Replacements in an antibody Fv against an E. coli LysR family regulator

The target is a LysR family transcriptional regulator from Escherichia coli: MMKIEPSILPSLAWFALIVRAGSFSIAASEMGITRAALSQNLKSLEERLNTKLIYRTTRNMSLTEEGQRLYEVLVSALGQIDDAL

The starting Fv, numbered sequentially along each chain: VH: EVQLQESGPSLVKPSQTLSLTCSVTGDSVTRGFWSWIRKFPGNKLEYMGYIFNKENIFYHPSLKSRISITRDTSKNQYYLQLNSVTTEDTATYYCASQLMSVWGAGTTVTVSS VL: DIVLTQSPATLSVTPGDSVSLSCRASQSIGSFLHWYQQKSHESPRLLIKYASTLESGIPSRFSGSGSGTDFTLSINSVETEDFGMYFCQQSLSRSRTFGGGTKLEIK

Here is the predicted structure of the unmutated complex.
């Protein structure tokens, strides 16, 4: 059973924001950070999870199947948090 | 709140192209995944595919040679085209949001001579 | 394709009965299984997501359980508005598939 470490939660939120924005550039602008910092944060998340989530070689965002499943779970989980607040 | 509404012809002749529009309000078609599903007579549901953006599009393999899903962000709409239809494509067509948590009302399309 | 087999095909009950509907997957799908209700002349309605999570606005008499290949939708004390079709659907694969449905009807 996987334990959730506190340090991974911000990266999961950042991943969800990247996918919602539909591009790294838009997400970086909305978050007020550089595209390089956002890309590095995503790479670090992918290393922690030992899985590829987003293909980095395209101008348009392209998700892996694993990335799509994770995003869908995150949307559901964040929705439940939003309902509780 | 997100709302979806299908529109298009209710009758299409065999060998023609079926074209449907999904109009989205309450969210942007640029965010998340947008799906097409159809329900055949006899209550059989088939997932047809989704669009996330221009380059992240999925089509069910059984339809891949005939289906196209596109979007127009300025109109906040996305579209289904199904080529070379036969009577076996007669169904109620639905558009739906990402996890298929919000569905349109559905539009019944009959393929008949 | 991942095949979902629902049983029984039809379930006839009296309001107030508690029932369980079965969905079996042809391979393990973890918890990537969702339940929908569809009444006559309506669009499908999401009830349960990820095997056991109740969708917002769905009555608590609905619950889901299971993982892997065997899944159950339970309705505690069926109400008259609950009659209709019930479908399971898997999202492990992009080639999402639906079960054949269970018709819940009044006895």

Nothing here is measured; every structure and every effect on binding is a computed prediction.

With light L92V/S93R, predicted binding holds, and the parent sequence stays. In CDR-L3, valine keeps the backbone hydrogen bond to target R69 but loses leucine's packing. R93 gains a salt bridge to target E65 while bringing positive charge near R69, so gains and costs may cancel.

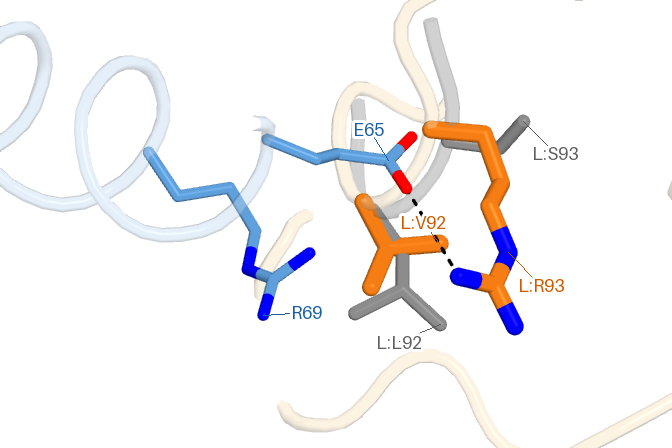
Light L92V/S93R beside target E65 and R69, with old side chains gray, new ones orange and target residues blue. Throughout, dashed lines are the polar contacts of just the one model drawn; the text follows the consensus of the predictions, so the two can differ.

Heavy F52H makes modelled binding drop sharply and is not kept. The CDR-H2 phenylalanine rests against target V19 and M61. A more polar ring may suit that greasy patch poorly in this sequence context, but the mutant has no reliable pose to check.

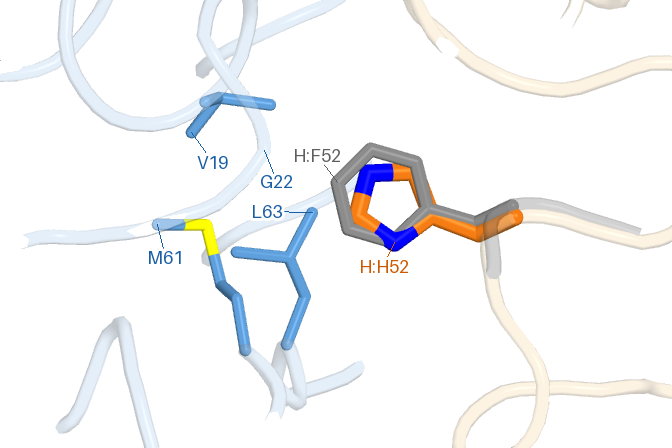
Heavy F52H, laid onto the parent's pose, near target V19, G22, M61 and L63.

Versus the parent sequence, heavy Y50I is predicted to bind better, and it is carried forward. The CDR-H2 tyrosine packs and hydrogen bonds with target Q68, which isoleucine only grazes. The contacts don't explain the gain.

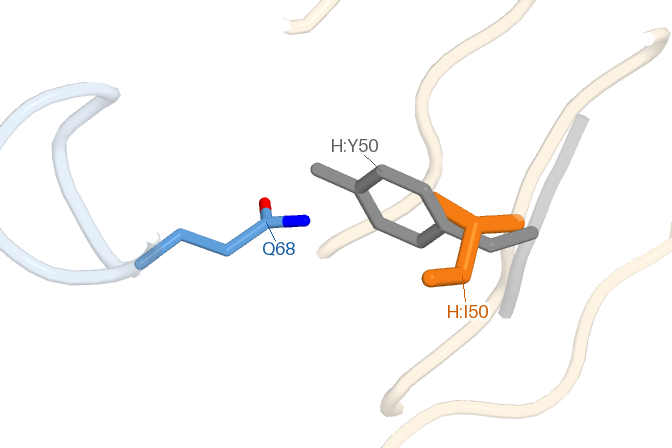
Heavy Y50I beside target Q68.

For heavy F52H/I57R/Q98D with light R96K, computed affinity goes up, making this the new parent sequence. H52 retains packing on target V19 and G22, adds M61, and hydrogen bonds to the V19 backbone, which phenylalanine's ring cannot do. In CDR-H3, D98 turns a glancing contact with target Y71 into packing and a hydrogen bond. Light K96 preserves the salt bridge to target E72, and heavy 57 has no steady contact either way. Heavy R31 and G32 also pick up target R20, and heavy N53 the G22 backbone. No single replacement earns the credit, but the effect of H52 evidently depends on its context.

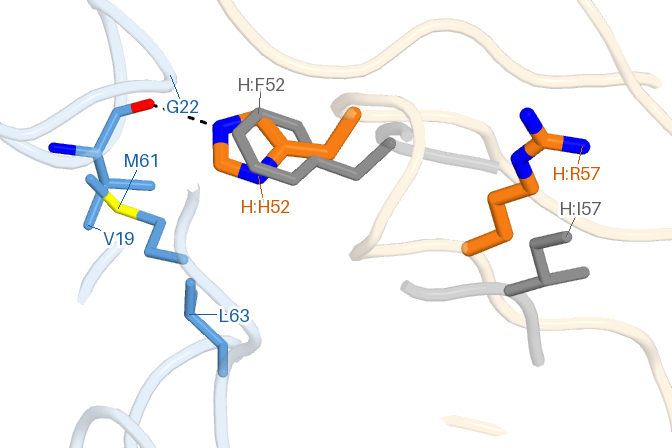
Heavy F52H/I57R with target V19, G22, M61 and L63.

The light L92Y mutant is expected to grip about as tightly, leaving the parent sequence unchanged. Tyrosine reproduces leucine's packing and backbone hydrogen bond with target R69, though light S93 loses its bond to target E65. A bond made through the backbone plausibly allows different side chains.

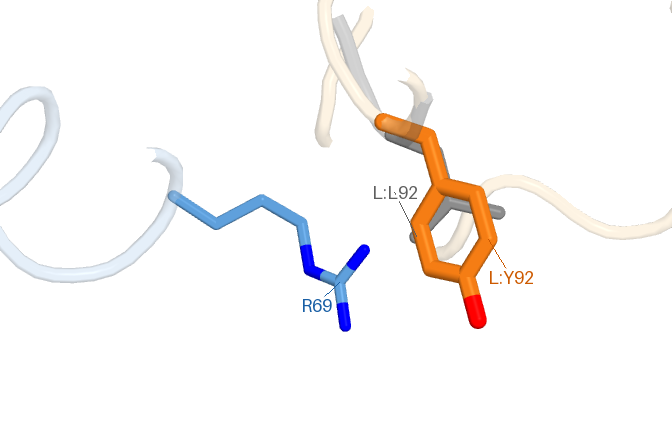
Light L92Y beside target R69.

Heavy T30D/R31Y with light L92V/R94K may well bind less tightly, by prediction, and is dropped. In CDR-H1, D30 only brushes target A21. Y31 packs more widely, across target R20, A21, I26 and E30, but trades the E30 salt bridge for a hydrogen bond. Both light replacements preserve their contacts. The lost charge pair may matter, as may the contacts that heavy H52, heavy D98 and light S93 lose with target M61, Y71 and E65, respectively.

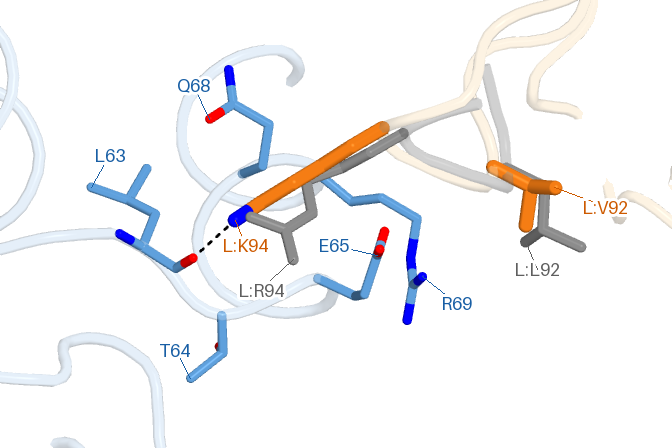
Light L92V/R94K with target L63, T64, E65, Q68 and R69.

With heavy G32A/L99Q and light F32N/S93P, modelled association deteriorates badly, so the parent sequence stands. No dependable pose emerges. In the parent, heavy G32 bonds backbone to backbone with target R20, heavy L99 lies against target E72, V75 and S76, light F32 covers target R69 and V73, and light S93 bonds to target E65. Making two hydrophobic contacts polar is a plausible cause, though alanine and proline could also distort their loops.

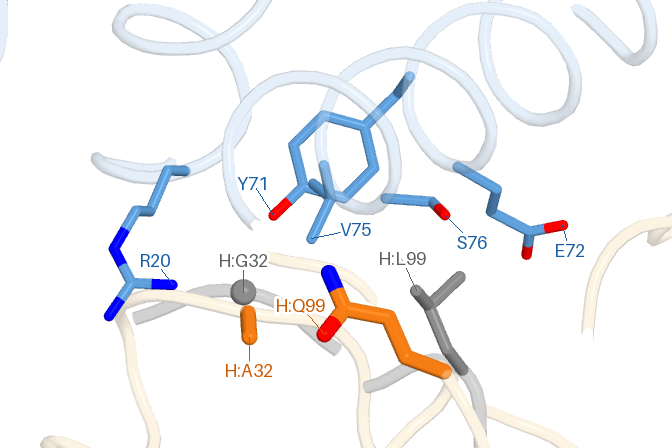
Heavy G32A/L99Q, laid onto the parent's pose, near target R20, Y71, E72, V75 and S76.

Heavy N56T with light F32Y/S91D/L92Y sends predicted binding steeply down and is discarded. T56 gives up asparagine's packing on target S62 and its bond to the L63 backbone. Light Y32 loses target V73, and Y92 keeps only its backbone bond to target R69. D91 gains a backbone bond to R69 but puts an acid beside target E72, probably a repulsive pairing. Heavy H52 and D98 also shed packing, so the blame cannot be pinned down.

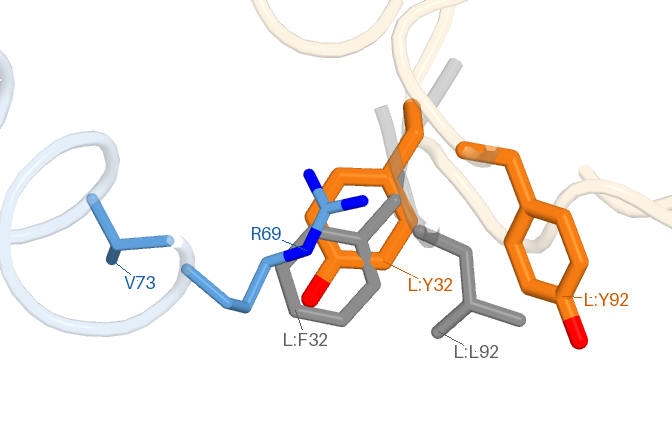
Light F32Y/L92Y with target R69 and V73.

Against the parent sequence, heavy N56S with light R94P is predicted to bind far worse and is not retained. The mutant's pose is too uncertain to read. In the parent, both residues bond to the target L63 backbone, and R94 also packs on target E65 and Q68. Serine may be too short, while proline has neither a long donor side chain nor a backbone NH, and may disrupt R94's backbone bond to E65.

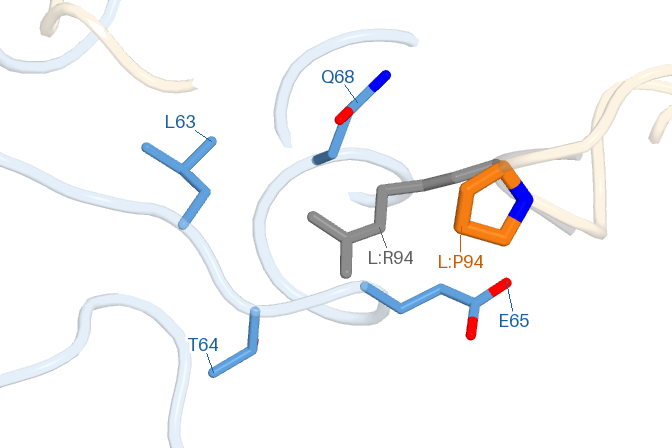
Light R94P, laid onto the parent's pose, near target L63, T64, E65 and Q68.

For heavy D98E with light G30K, computed affinity rises, and this mutant becomes the parent sequence. Glutamate keeps both interactions with target Y71 and, being one carbon longer, adds a salt bridge to target R20 and packing on V75. Light 30, in CDR-L1, makes no steady contact before or after. E98 is the likelier contributor, although it is not tested alone.

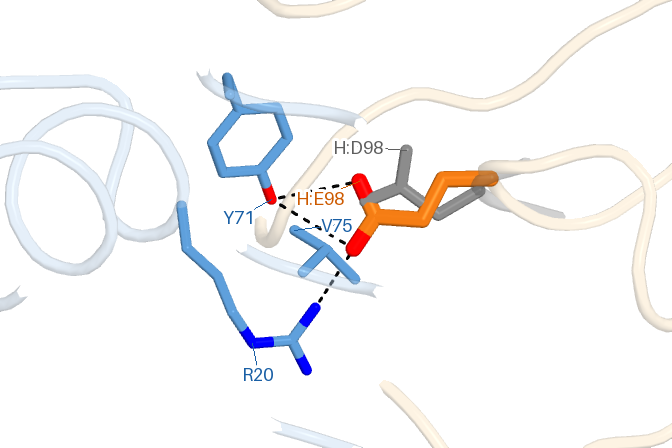
Heavy D98E with target R20, Y71 and V75.

The mutant combining heavy N56D and light L92Y grips about as tightly in the model, so neither is adopted. D56 still engages target S62 and the L63 backbone, and Y92 still holds target R69. Heavy F33 gains packing on L63, while heavy E55 loses its bond to target N60, and light K49 and Y50 stop packing on target S76.

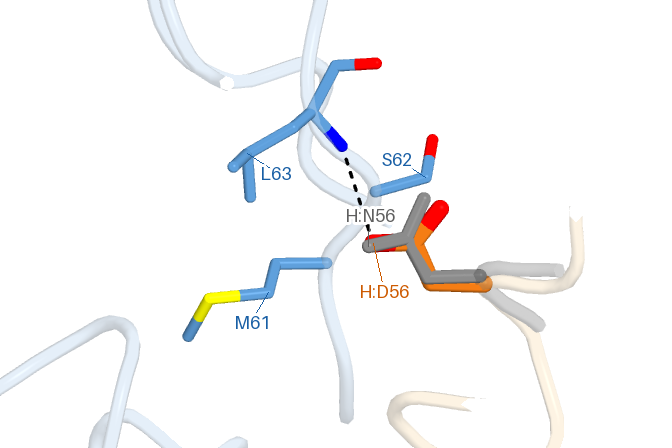
Heavy N56D with target M61, S62 and L63.

Heavy E55R with light S91M may well match the parent sequence in predicted affinity, and the parent stays. R55 still packs on target N60 but loses the bond to its backbone and the contact with T58. M91, like serine, only skims target R69 and E72. Heavy E98 slips off target V75 and light S93 off E65. Tolerance of a charge reversal suggests that heavy 55 is peripheral.

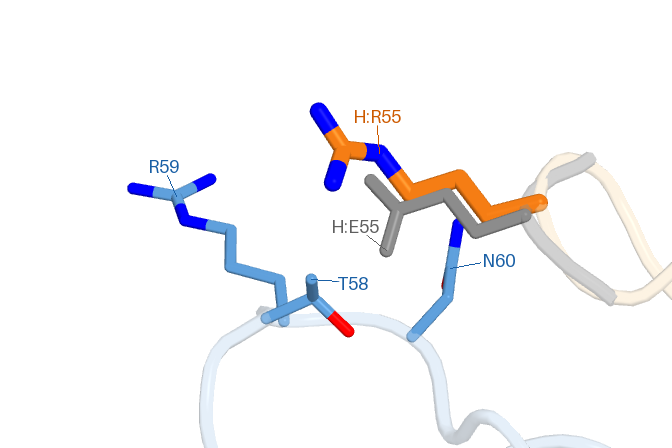
Heavy E55R with target T58, R59 and N60.

With heavy F33V/H52D/K54T/E55V, predicted association weakens greatly, and the mutant is set aside. V33 loses phenylalanine's packing on target V19, Q68 and Y71. D52 abandons target V19, G22 and M61, merely grazing L63. T54 and V55 form new bonds to the target M61 backbone, but heavy N53 and N56 lose their own bonds to the target backbone. Removing two rings probably costs more than the new contacts return.

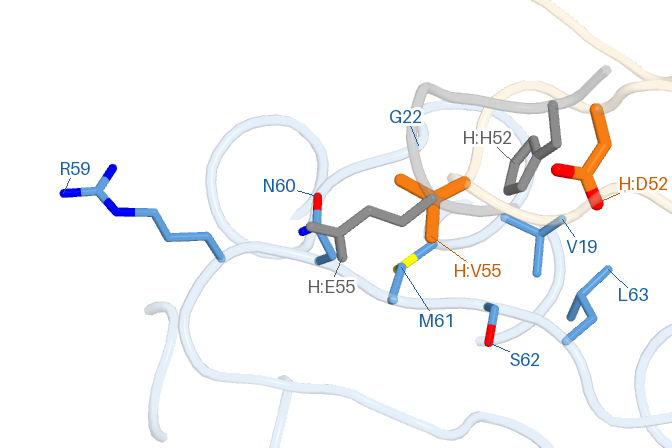
Heavy H52D/E55V with target V19, G22, R59, N60, M61, S62 and L63.

Heavy G32P lowers modelled binding and is not kept. Proline packs on target V19, R20 and Y71, but glycine's backbone bond to R20 disappears. So do the salt bridges from heavy D27 to R20 and heavy R31 to target E30, and heavy N53's bond to target G22. The rigid ring probably reshapes CDR-H1, outweighing the added packing.

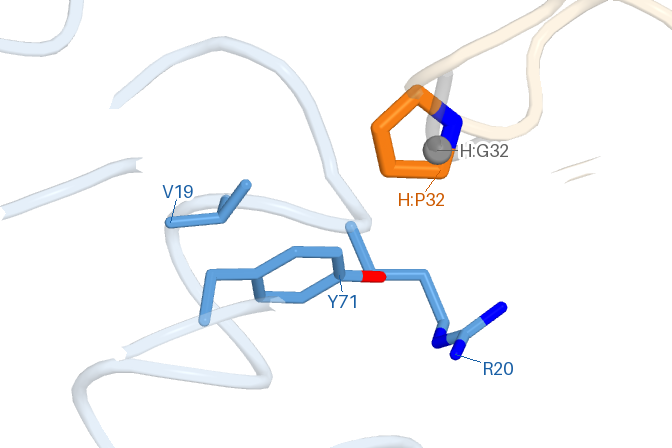
Heavy G32P with target V19, R20 and Y71.

Versus the parent sequence, heavy N56D is predicted to bind about equally well and is not adopted. Aspartate, nearly asparagine's shape, again keeps target S62 and the L63 backbone. Heavy F33 and E55 gain contacts with target L63 and T57, while heavy E98 and light S93 lose target V75 and E65. Shape seems to matter more than charge at heavy 56.

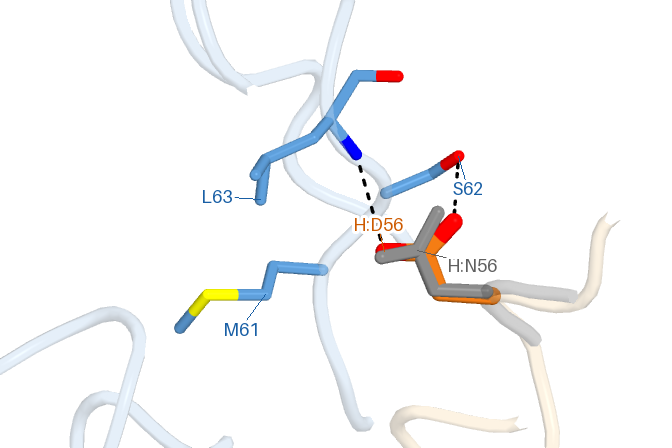
Heavy N56D beside target M61, S62 and L63.

The best design carries heavy Y50I/F52H/I57R/Q98E and light G30K/R96K, and is predicted, with a confident pose, to bind far better than the start: VH: EVQLQESGPSLVKPSQTLSLTCSVTGDSVTRGFWSWIRKFPGNKLEYMGIIHNKENRFYHPSLKSRISITRDTSKNQYYLQLNSVTTEDTATYYCASELMSVWGAGTTVTVSS VL: DIVLTQSPATLSVTPGDSVSLSCRASQSIKSFLHWYQQKSHESPRLLIKYASTLESGIPSRFSGSGSGTDFTLSINSVETEDFGMYFCQQSLSRSKTFGGGTKLEIK

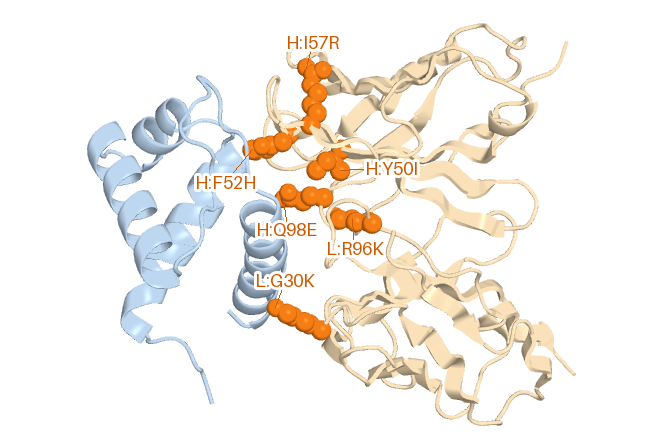
The final complex, with the target pale blue, the binder pale orange and side chains that differ from the start as orange spheres.

For this target, the predictions favor a glutamate at heavy 98 that reaches both target R20 and Y71, glycine at heavy 32, and isoleucine over tyrosine at heavy 50. They favor rings at heavy 33 and 52 against target V19, with histidine at 52 succeeding only alongside other replacements. Heavy 56 seems to need asparagine or aspartate to meet the target L63 backbone.

Along the target helix from E65 to S76, the favored designs keep hydrophobic heavy L99 and light F32, light K49 and Y50 against S76, and arginine or lysine at light 96 opposite E72. They also retain arginine at light 94, and at heavy 31 opposite target E30. Light 92 and heavy 55 look permissive.

Avoid proline at heavy 32. Mutants with proline in CDR-L3, an acid at light 91, small residues replacing the heavy-chain rings, or polar ones at heavy 99 and light 32 also fare poorly in the predictions, though each of those comes bundled with other replacements.